# Shaping a minibinder to the active-site surface of thioredoxin

The binder studied here covers a patch of bacterial thioredoxin where an exposed tryptophan sits beside the active-site cysteines. Neighboring loops offer hydrophobic side chains, acidic residues and a stretch of accessible backbone.

Target sequence: MSAININKNNFQNEVLNSDKPVLLDFWASWCAPCRMVVSIVEEIASERRDIKVGKINVDEEPELANKFSIMSIPTLVVMKNGKIVQQVSGARPKNAILEMI

Starting minibinder, 83 residues: GPYTLSEDELVVHLEPGGRPRYEVRVRLREGASRAELEARLNALFARLEAGEDPEAVAAEIVEVLEEFSDEPPTVSIPPPARQ

Predicted complex (target, then binder):
């Protein structure tokens, strides 16, 4: 599976109503450290069927970025049962990201 | 101006989508050529002023910043100014 592109139209169903933990990656296309993290979360999406992985482009989805109070990118958020359980900023290696979930 | 260069740090202000103003911050590698860095940044900002695609030029700016640093840039979204 690949990571899901999250926007305002699918956020409720894909994220808030998910019956799995959701890993969200807030990013922008021109942001090189963001692209490194995108590659990592795509690997996680391909390896783990027990979690949902979503990407939110902050240039395309400013209202979603505001909803999560995103102050820097990349930022990773773990959601369970429609609630934020972890939110961290900065690029980090795959093992650190997996420990958040 | 569009960037602030201090002794060992560079902060660049970017608005690639014309929306949030981003701050991109790097710590310069010891011995980095500041004159070369400024020349490259000024050329890139001139391309923005000439109307080139802001996202494409922003990507090139970030790549230049990475060339002059051993650490990845920090990209922040400052809060909007109050009314």
């Amino acid at each position: 599976m690949s990571a899901i592109n999250i926007n305002k139209n699918n956020f409720q169903n894909e994220v808030l109503n998910s019956d799995k933990p959701v890993l969200l990656d807030f990013w922008a296309s021109w942001c090189a450290p963001c692209r490194m993290v995108v590659s990592i979360v795509e690997e996680i999406a391909s390896e783990r069927r027990d979690i949902k992985v979503g990407k939110i482009n902050v240039d395309e989805e400013p209202e979603l970025a505001n909803k999560f109070s995103i102050m820097s990118i990349p930022t990773l958020v773990v959601m369970k049962n429609g609630k934020i359980v972890q939110q961290v900023s900065g690029a980090r290696p795959k093992n650190a990201i997996l420990e958040m979930i | 101006g569009p960037y602030t260069l201090s002794e060992d740090e560079l902060v660049v202000h970017l608005e690639p989508g014309g929306r949030p103003r981003y701050e991109v911050r790097v710590r310069l590698r010891e011995g980095a050529s500041r004159a070369e860095l400024e020349a490259r940044l000024n050329a890139l900002f001139a391309r923005l002023e000439a109307g080139e695609d802001p996202e494409a030029v922003a990507a090139e700016i970030v790549e230049v910043l990475e060339e002059f640093s051993d650490e990845p840039p920090t990209v922040s979204i400052p809060p909007p100014a109050r009314q």

All structures and binding effects here are computed predictions, and experiments might show otherwise.

Initially, binder residues Leu14, Pro16, Tyr22, Ala58, Ala59, Val62 and Val75 surround target Trp30. Binder Val75 and Ile77 form backbone hydrogen bonds with target Ile73 and Met71, respectively. Each variant is made from, and compared with, the best design so far, called the template.

## 1. Tyr22 to Val

In the computational screen, Tyr22 to Val is predicted to weaken binding greatly. From the binder's third strand, tyrosine lies against target Trp30, Val58 and Asp59 and hydrogen-bonds to the aspartate. Valine yields no reliable pose, probably because it is too short to span this surface.

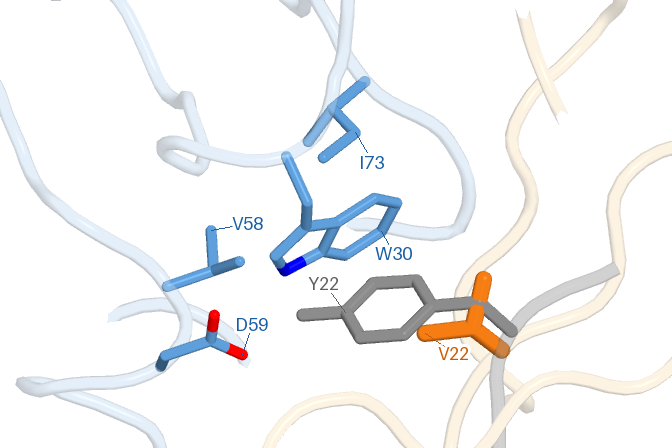
Binder Tyr22 (gray) to Val (orange), with target Trp30, Val58, Asp59 and Ile73 in blue. In every panel, a dashed line is a polar contact in that particular model; the text follows the consensus of the predictions, so the two can differ.

## 2. Tyr22 to His

Predicted binding under Tyr22 to His is severely impaired. The binder cannot be placed with confidence, although histidine is aromatic and can form hydrogen bonds. Its smaller, more polar ring may cover target Trp30 and Val58 poorly. Tyrosine stays.

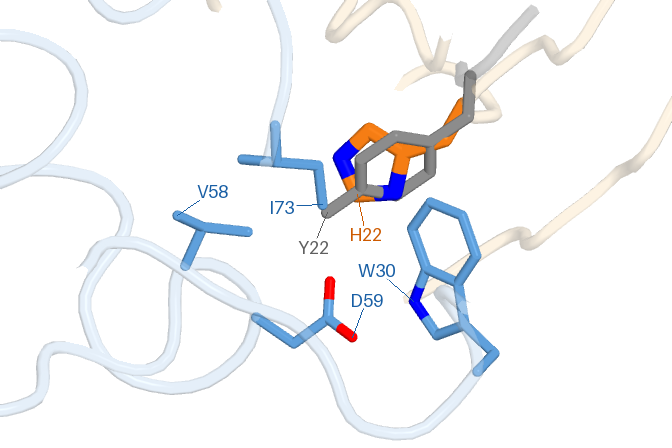
Binder Tyr22 to His, near target Trp30, Val58, Asp59 and Ile73.

## 3. Pro79 to Phe

The Pro79 to Phe variant is classed by prediction as roughly affinity-preserving. This binder loop proline grazes target Met71, whereas phenylalanine rests against target Ala65. The new peripheral contact brings no evident benefit, and the template is unchanged.

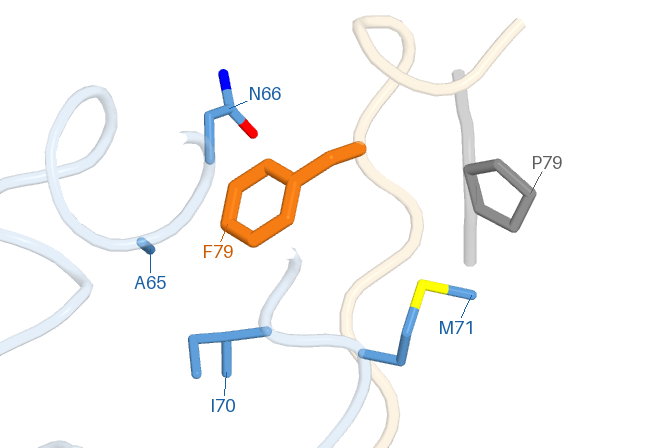
Binder Pro79 to Phe, with target Ala65, Asn66, Ile70 and Met71.

## 4. Pro20 to Glu and Ser76 to Asn

Together, Pro20 to Glu and Ser76 to Asn are computed to be favorable. In a binder loop, Glu20 brushes target Pro62, where proline had no stable contact. On the fourth strand, Asn76 skims target Met71 and Ser72 as serine did, while binder Leu14 loosens from target Trp30. These contacts do not explain the gain, and neither mutation can be credited alone. Both enter the template.

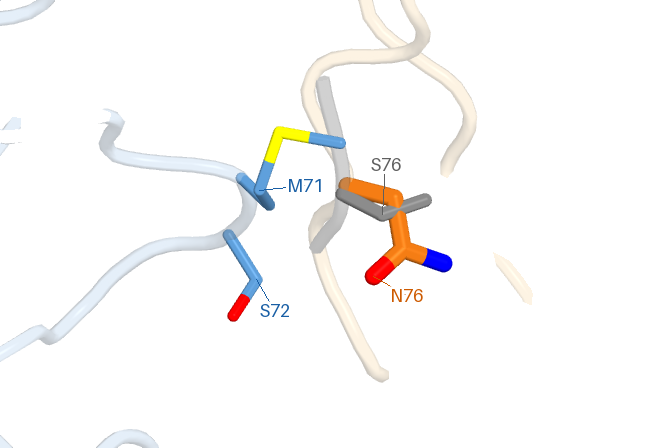
Binder Ser76 to Asn, beside target Met71 and Ser72.

## 5. Asn76 to Asp

Modeling suggests that, upon Asn76 to Asp, the binder loses much of its affinity. Asparagine touches target Met71 and Ser72 only lightly, yet the similarly sized aspartate leaves no credible complex. A negative charge may be costly to shield from water beside the paired backbones. Asn76 is retained.

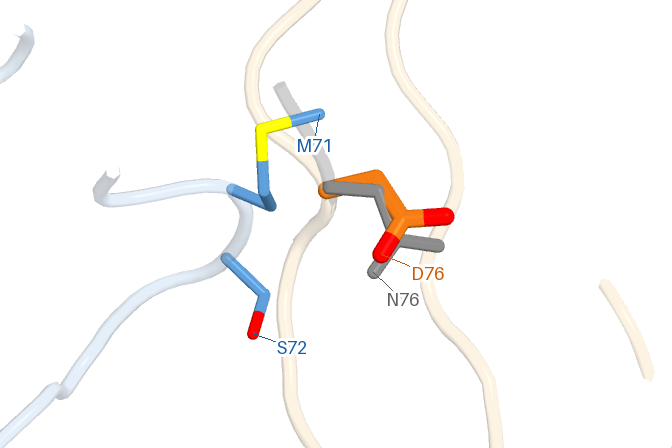
Binder Asn76 to Asp, beside target Met71 and Ser72.

## 6. Ala59 to Leu and Glu66 to Asn

Ala59 to Leu with Glu66 to Asn is expected to leave a far weaker binder. Both sit on the binder's second helix, where Ala59 lies against target Trp30 and Glu66 grazes target Ala32 and Pro33. The variant has no dependable pose and is dropped. Crowding by leucine is plausible, but the two effects cannot be separated.

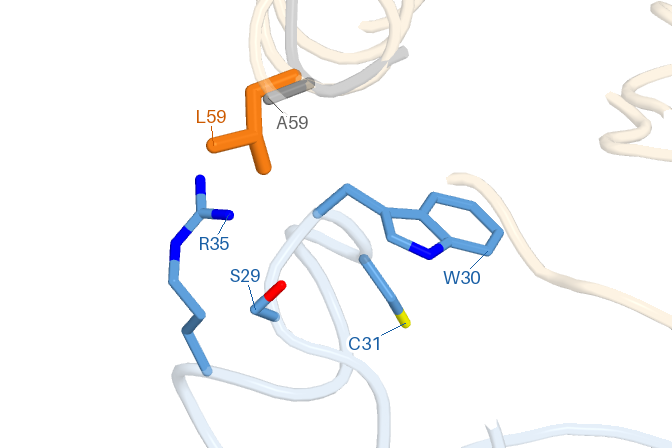
Binder Ala59 to Leu, overlaid on the template's pose, with target Ser29, Trp30, Cys31 and Arg35.

## 7. Ala59 to Trp

The screen predicts that Ala59 to Trp weakens binding sharply. Alanine's methyl group fits against target Trp30, and replacing it with an indole leaves the binder's placement uncertain. The helix probably needs a small side chain here to approach closely, and the template keeps alanine.

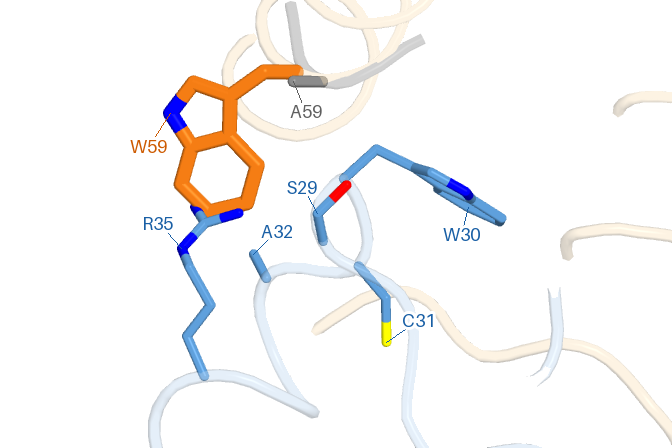
Binder Ala59 to Trp, overlaid on the template's pose, with target Ser29 through Ala32 and Arg35.

## 8. Leu14 to Val

Under Leu14 to Val, modeled binding is greatly impaired. Leucine, on the binder's second strand, only just reaches target Trp30 in this template, so its contact hardly explains why valine gives no trustworthy pose. The shorter side chain might disturb the binder's own packing around the pocket. Leucine remains.

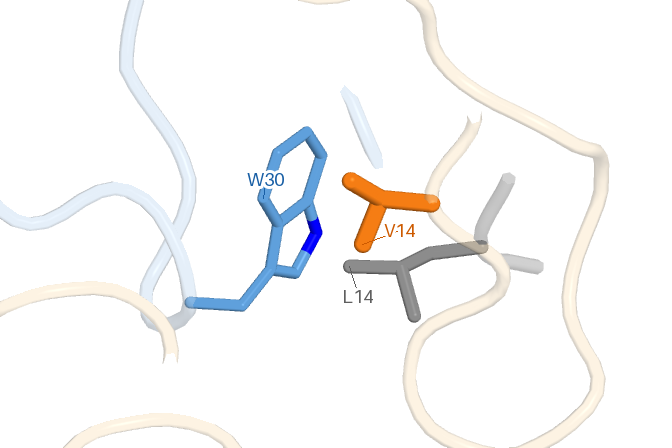
Binder Leu14 to Val, next to target Trp30.

## 9. Ala59 to Phe

Prediction marks the Ala59 to Phe variant as strongly affinity-lowering. Phenylalanine keeps alanine's contact with target Trp30 and adds target Ala32 and Arg35, but the binder shifts. Its Val62 now meets target Ala32, while its Tyr22 leaves target Val58. Bulk at this position appears to displace the binder, which would also fit the leucine and tryptophan results. The variant is discarded.

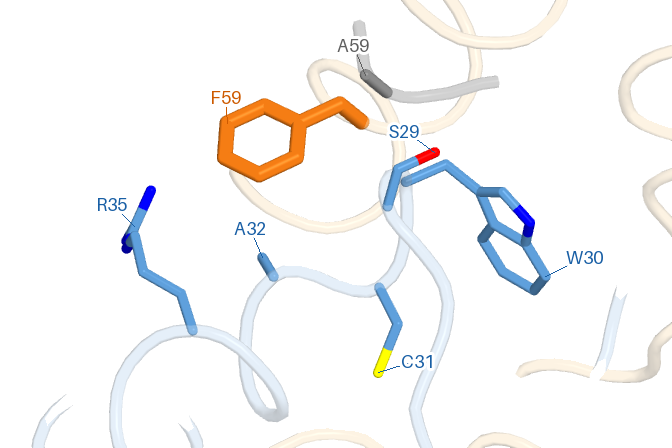
Binder Ala59 to Phe, with target Ser29 through Ala32 and Arg35.

## 10. Val62 to Met

The computed effect of Val62 to Met is favorable. On the binder's second helix, valine contacts only target Trp30, whereas methionine extends to Ala32 and Pro33 as well. Binder Leu14 regains its packing against Trp30 and binder Glu66 meets Ala32, although binder Val75 loses target Cys31. A longer, flexible, nonpolar chain seems to follow this surface better. Met62 joins the template.

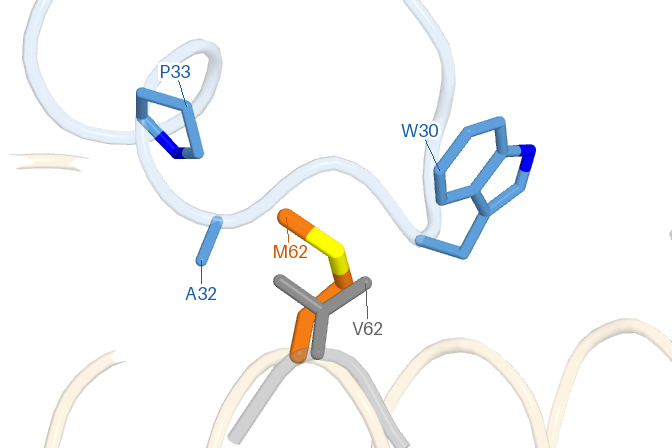
Binder Val62 to Met, against target Trp30, Ala32 and Pro33.

## 11. Met62 to Phe

Modeling indicates that the binder loses affinity upon Met62 to Phe. The ring retains methionine's partners and adds target Cys31, and binder Glu55 comes against target Trp30. However, binder Leu14 and Ala59 lose that tryptophan, and binder Glu66 loses target Ala32. The rigid ring may fit at its neighbors' expense, and methionine is kept.

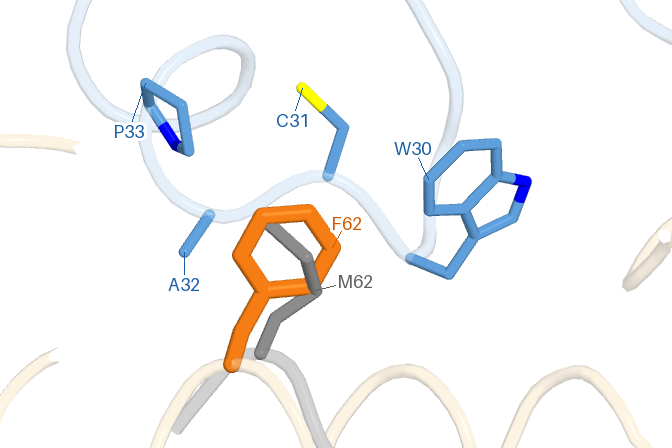
Binder Met62 to Phe, against target Trp30, Cys31, Ala32 and Pro33.

## 12. Tyr22 to Phe and Asn76 to His

Tyr22 to Phe with Asn76 to His is predicted to leave about as good a binder. Phe22 gives up the hydrogen bond to target Asp59 but lies against target Trp30, Val58, Asp59 and Ile73. His76 makes fuller contact with target Ser72, and binder Arg19 gains a salt bridge to target Glu63. The ring of Tyr22 may therefore matter more than its hydroxyl, though compensation by histidine is possible. Neither mutation is adopted.

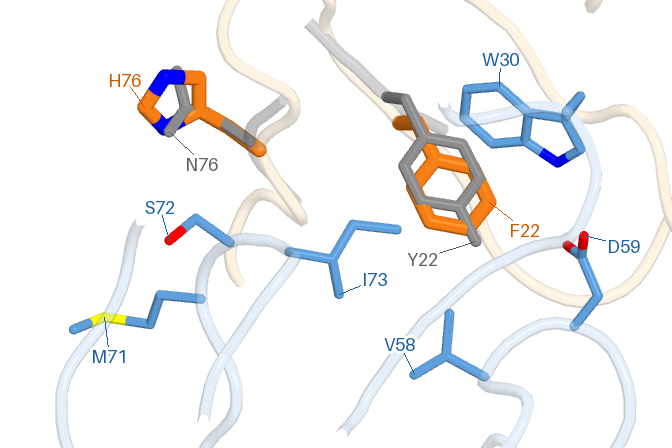
Binder Tyr22 to Phe and Asn76 to His, with target Trp30, Val58, Asp59 and Met71 through Ile73.

## 13. Met62 to Arg

In the screen, Met62 to Arg is predicted to weaken binding drastically. Methionine covers target Trp30, Ala32 and Pro33, and arginine produces no convincing complex. Although also long and flexible, it brings a positive charge that probably suits neither this nonpolar patch nor nearby target Arg35. The template stands.

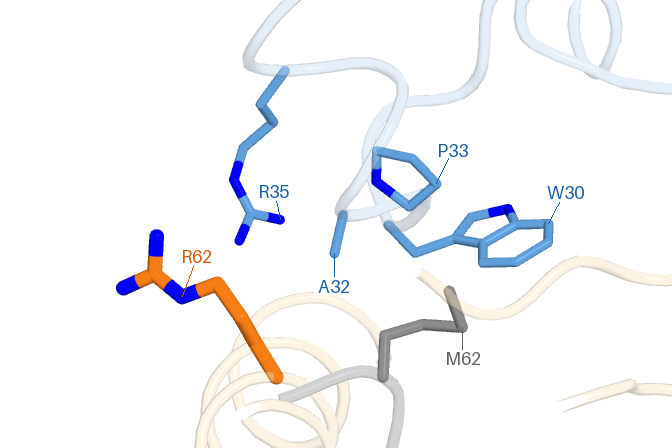
Binder Met62 to Arg, overlaid on the template's pose, with target Trp30, Ala32, Pro33 and Arg35.

## 14. Pro16 to Ser

Computed binding under Pro16 to Ser is heavily impaired. Proline presses against target Trp30 from a binder loop, and with serine no well-defined pose emerges. Serine likely sacrifices both nonpolar surface and loop rigidity. Proline is retained.

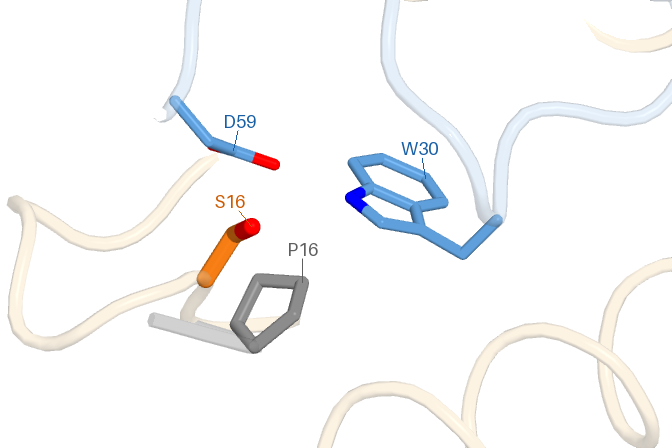
Binder Pro16 to Ser, overlaid on the template's pose, with target Trp30 and Asp59.

## 15. Glu55 to Tyr

The Glu55 to Tyr variant is predicted to be affinity-enhancing. Glutamate, on the binder's second helix, holds a negative charge near target Asp59. Tyrosine instead rests against both that aspartate and target Trp30, and binder Arg19 forms a salt bridge with target Glu63. Relief of repulsion and added aromatic packing may both contribute. Tyr55 is carried forward.

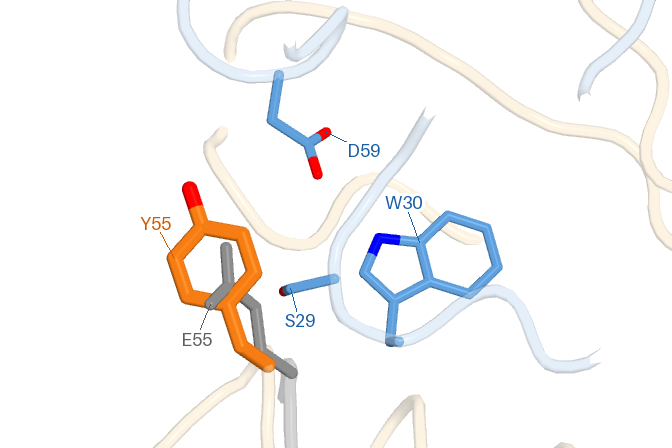
Binder Glu55 to Tyr, with target Ser29, Trp30 and Asp59.

## 16. Arg19 to Glu

Arg19 to Glu is computed to be highly unfavorable. From a binder loop, arginine hydrogen-bonds to the backbone of target Glu60, lies against target Pro62 and pairs with target Glu63. Glutamate makes no lasting contact, presumably because this acidic patch repels it. Binder Tyr55 also loses target Asp59. New contacts from binder Met62 to target Pro33 and binder Glu63 to target Arg35 do not compensate, so arginine stays.

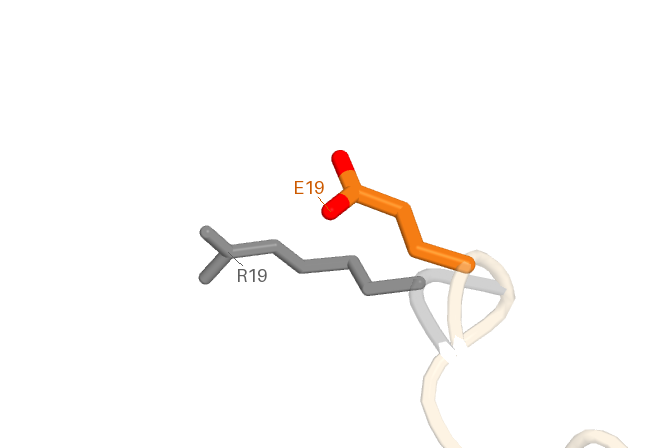
Binder Arg19 to Glu, with the template overlaid on the new pose and no target residue close enough to draw.

## 17. Tyr55 to Phe and Glu66 to Tyr

Modeling suggests a large loss of affinity upon Tyr55 to Phe with Glu66 to Tyr. In the template, Tyr55 contacts target Trp30 and Asp59, while Glu66 skims target Ala32. The variant cannot be reliably positioned and is set aside. The missing hydroxyl, the replacement of Glu66 by a bulky neutral ring, or both could be responsible.

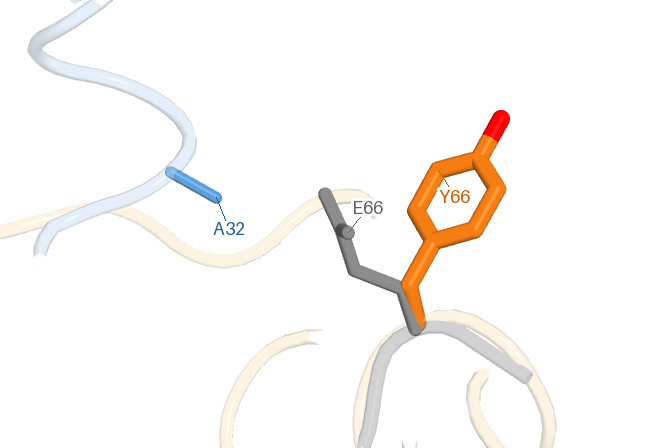
Binder Glu66 to Tyr, overlaid on the template's pose, near target Ala32.

## 18. Val75 to Asn

Val75 to Asn is expected to leave a much weaker binder. On the binder's fourth strand, valine nestles against target Trp30 and Ile73 while hydrogen-bonding to the latter through the backbone. Asparagine gives no dependable pose, suggesting that a polar amide fits this hydrophobic junction poorly. Valine is kept.

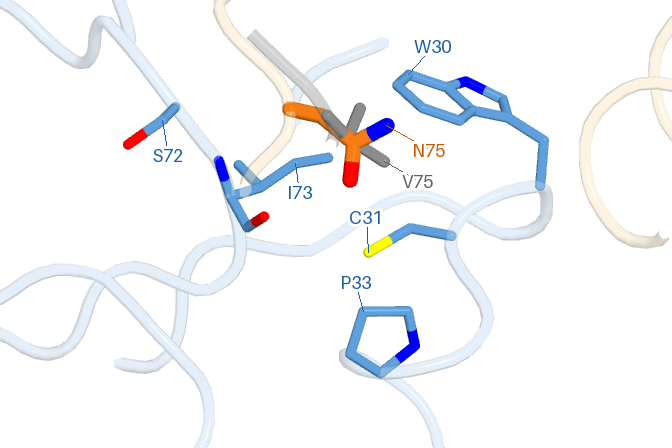
Binder Val75 to Asn, with target Trp30, Cys31, Pro33, Ser72 and Ile73.

## What this target wants from a binder

The best design overall is: GPYTLSEDELVVHLEPGGRERYEVRVRLREGASRAELEARLNALFARLEAGEDPYAVAAEIMEVLEEFSDEPPTVNIPPPARQ

It carries Pro20 to Glu, Glu55 to Tyr, Val62 to Met and Ser76 to Asn. Its interface is confidently modeled, and it is predicted to bind far better than the starting design.

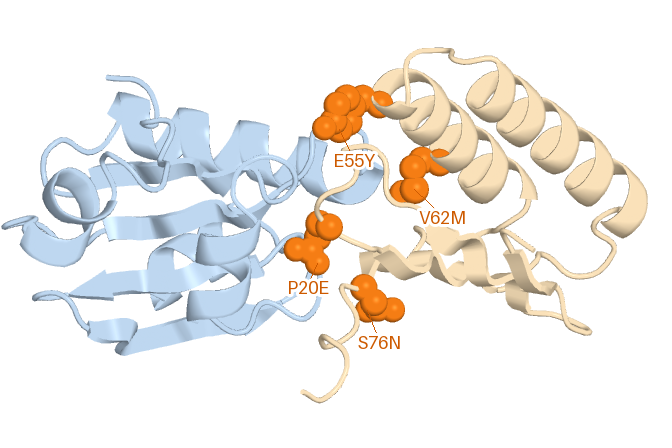
The final complex, with the target pale blue, the binder pale orange and side chains that differ from the start as orange spheres.

The predictions favor a close, largely nonpolar enclosure of target Trp30, built from binder Leu14, Pro16, Tyr22, Tyr55, Ala58, Ala59, Met62 and Val75. Within the binder, they prefer a six-membered aromatic ring at position 22, tyrosine over glutamate at 55, a small residue at 59 and flexible methionine at 62, with leucine, proline and valine kept at 14, 16 and 75. Around this pocket, binder Val75 and Ile77 pair with the backbone of target Ile73 and Met71, and the positive charge of binder Arg19 complements target Glu63.

The changes to avoid, according to the same predictions, are bulk at binder position 59, a rigid ring or positive charge at 62, and negative charge at 19, 55 or 76. Shortening Leu14 or Tyr22 and making Pro16 or Val75 polar are likewise disfavored. Added contact appears most useful when it leaves the rest of the pocket seated around the target's tryptophan.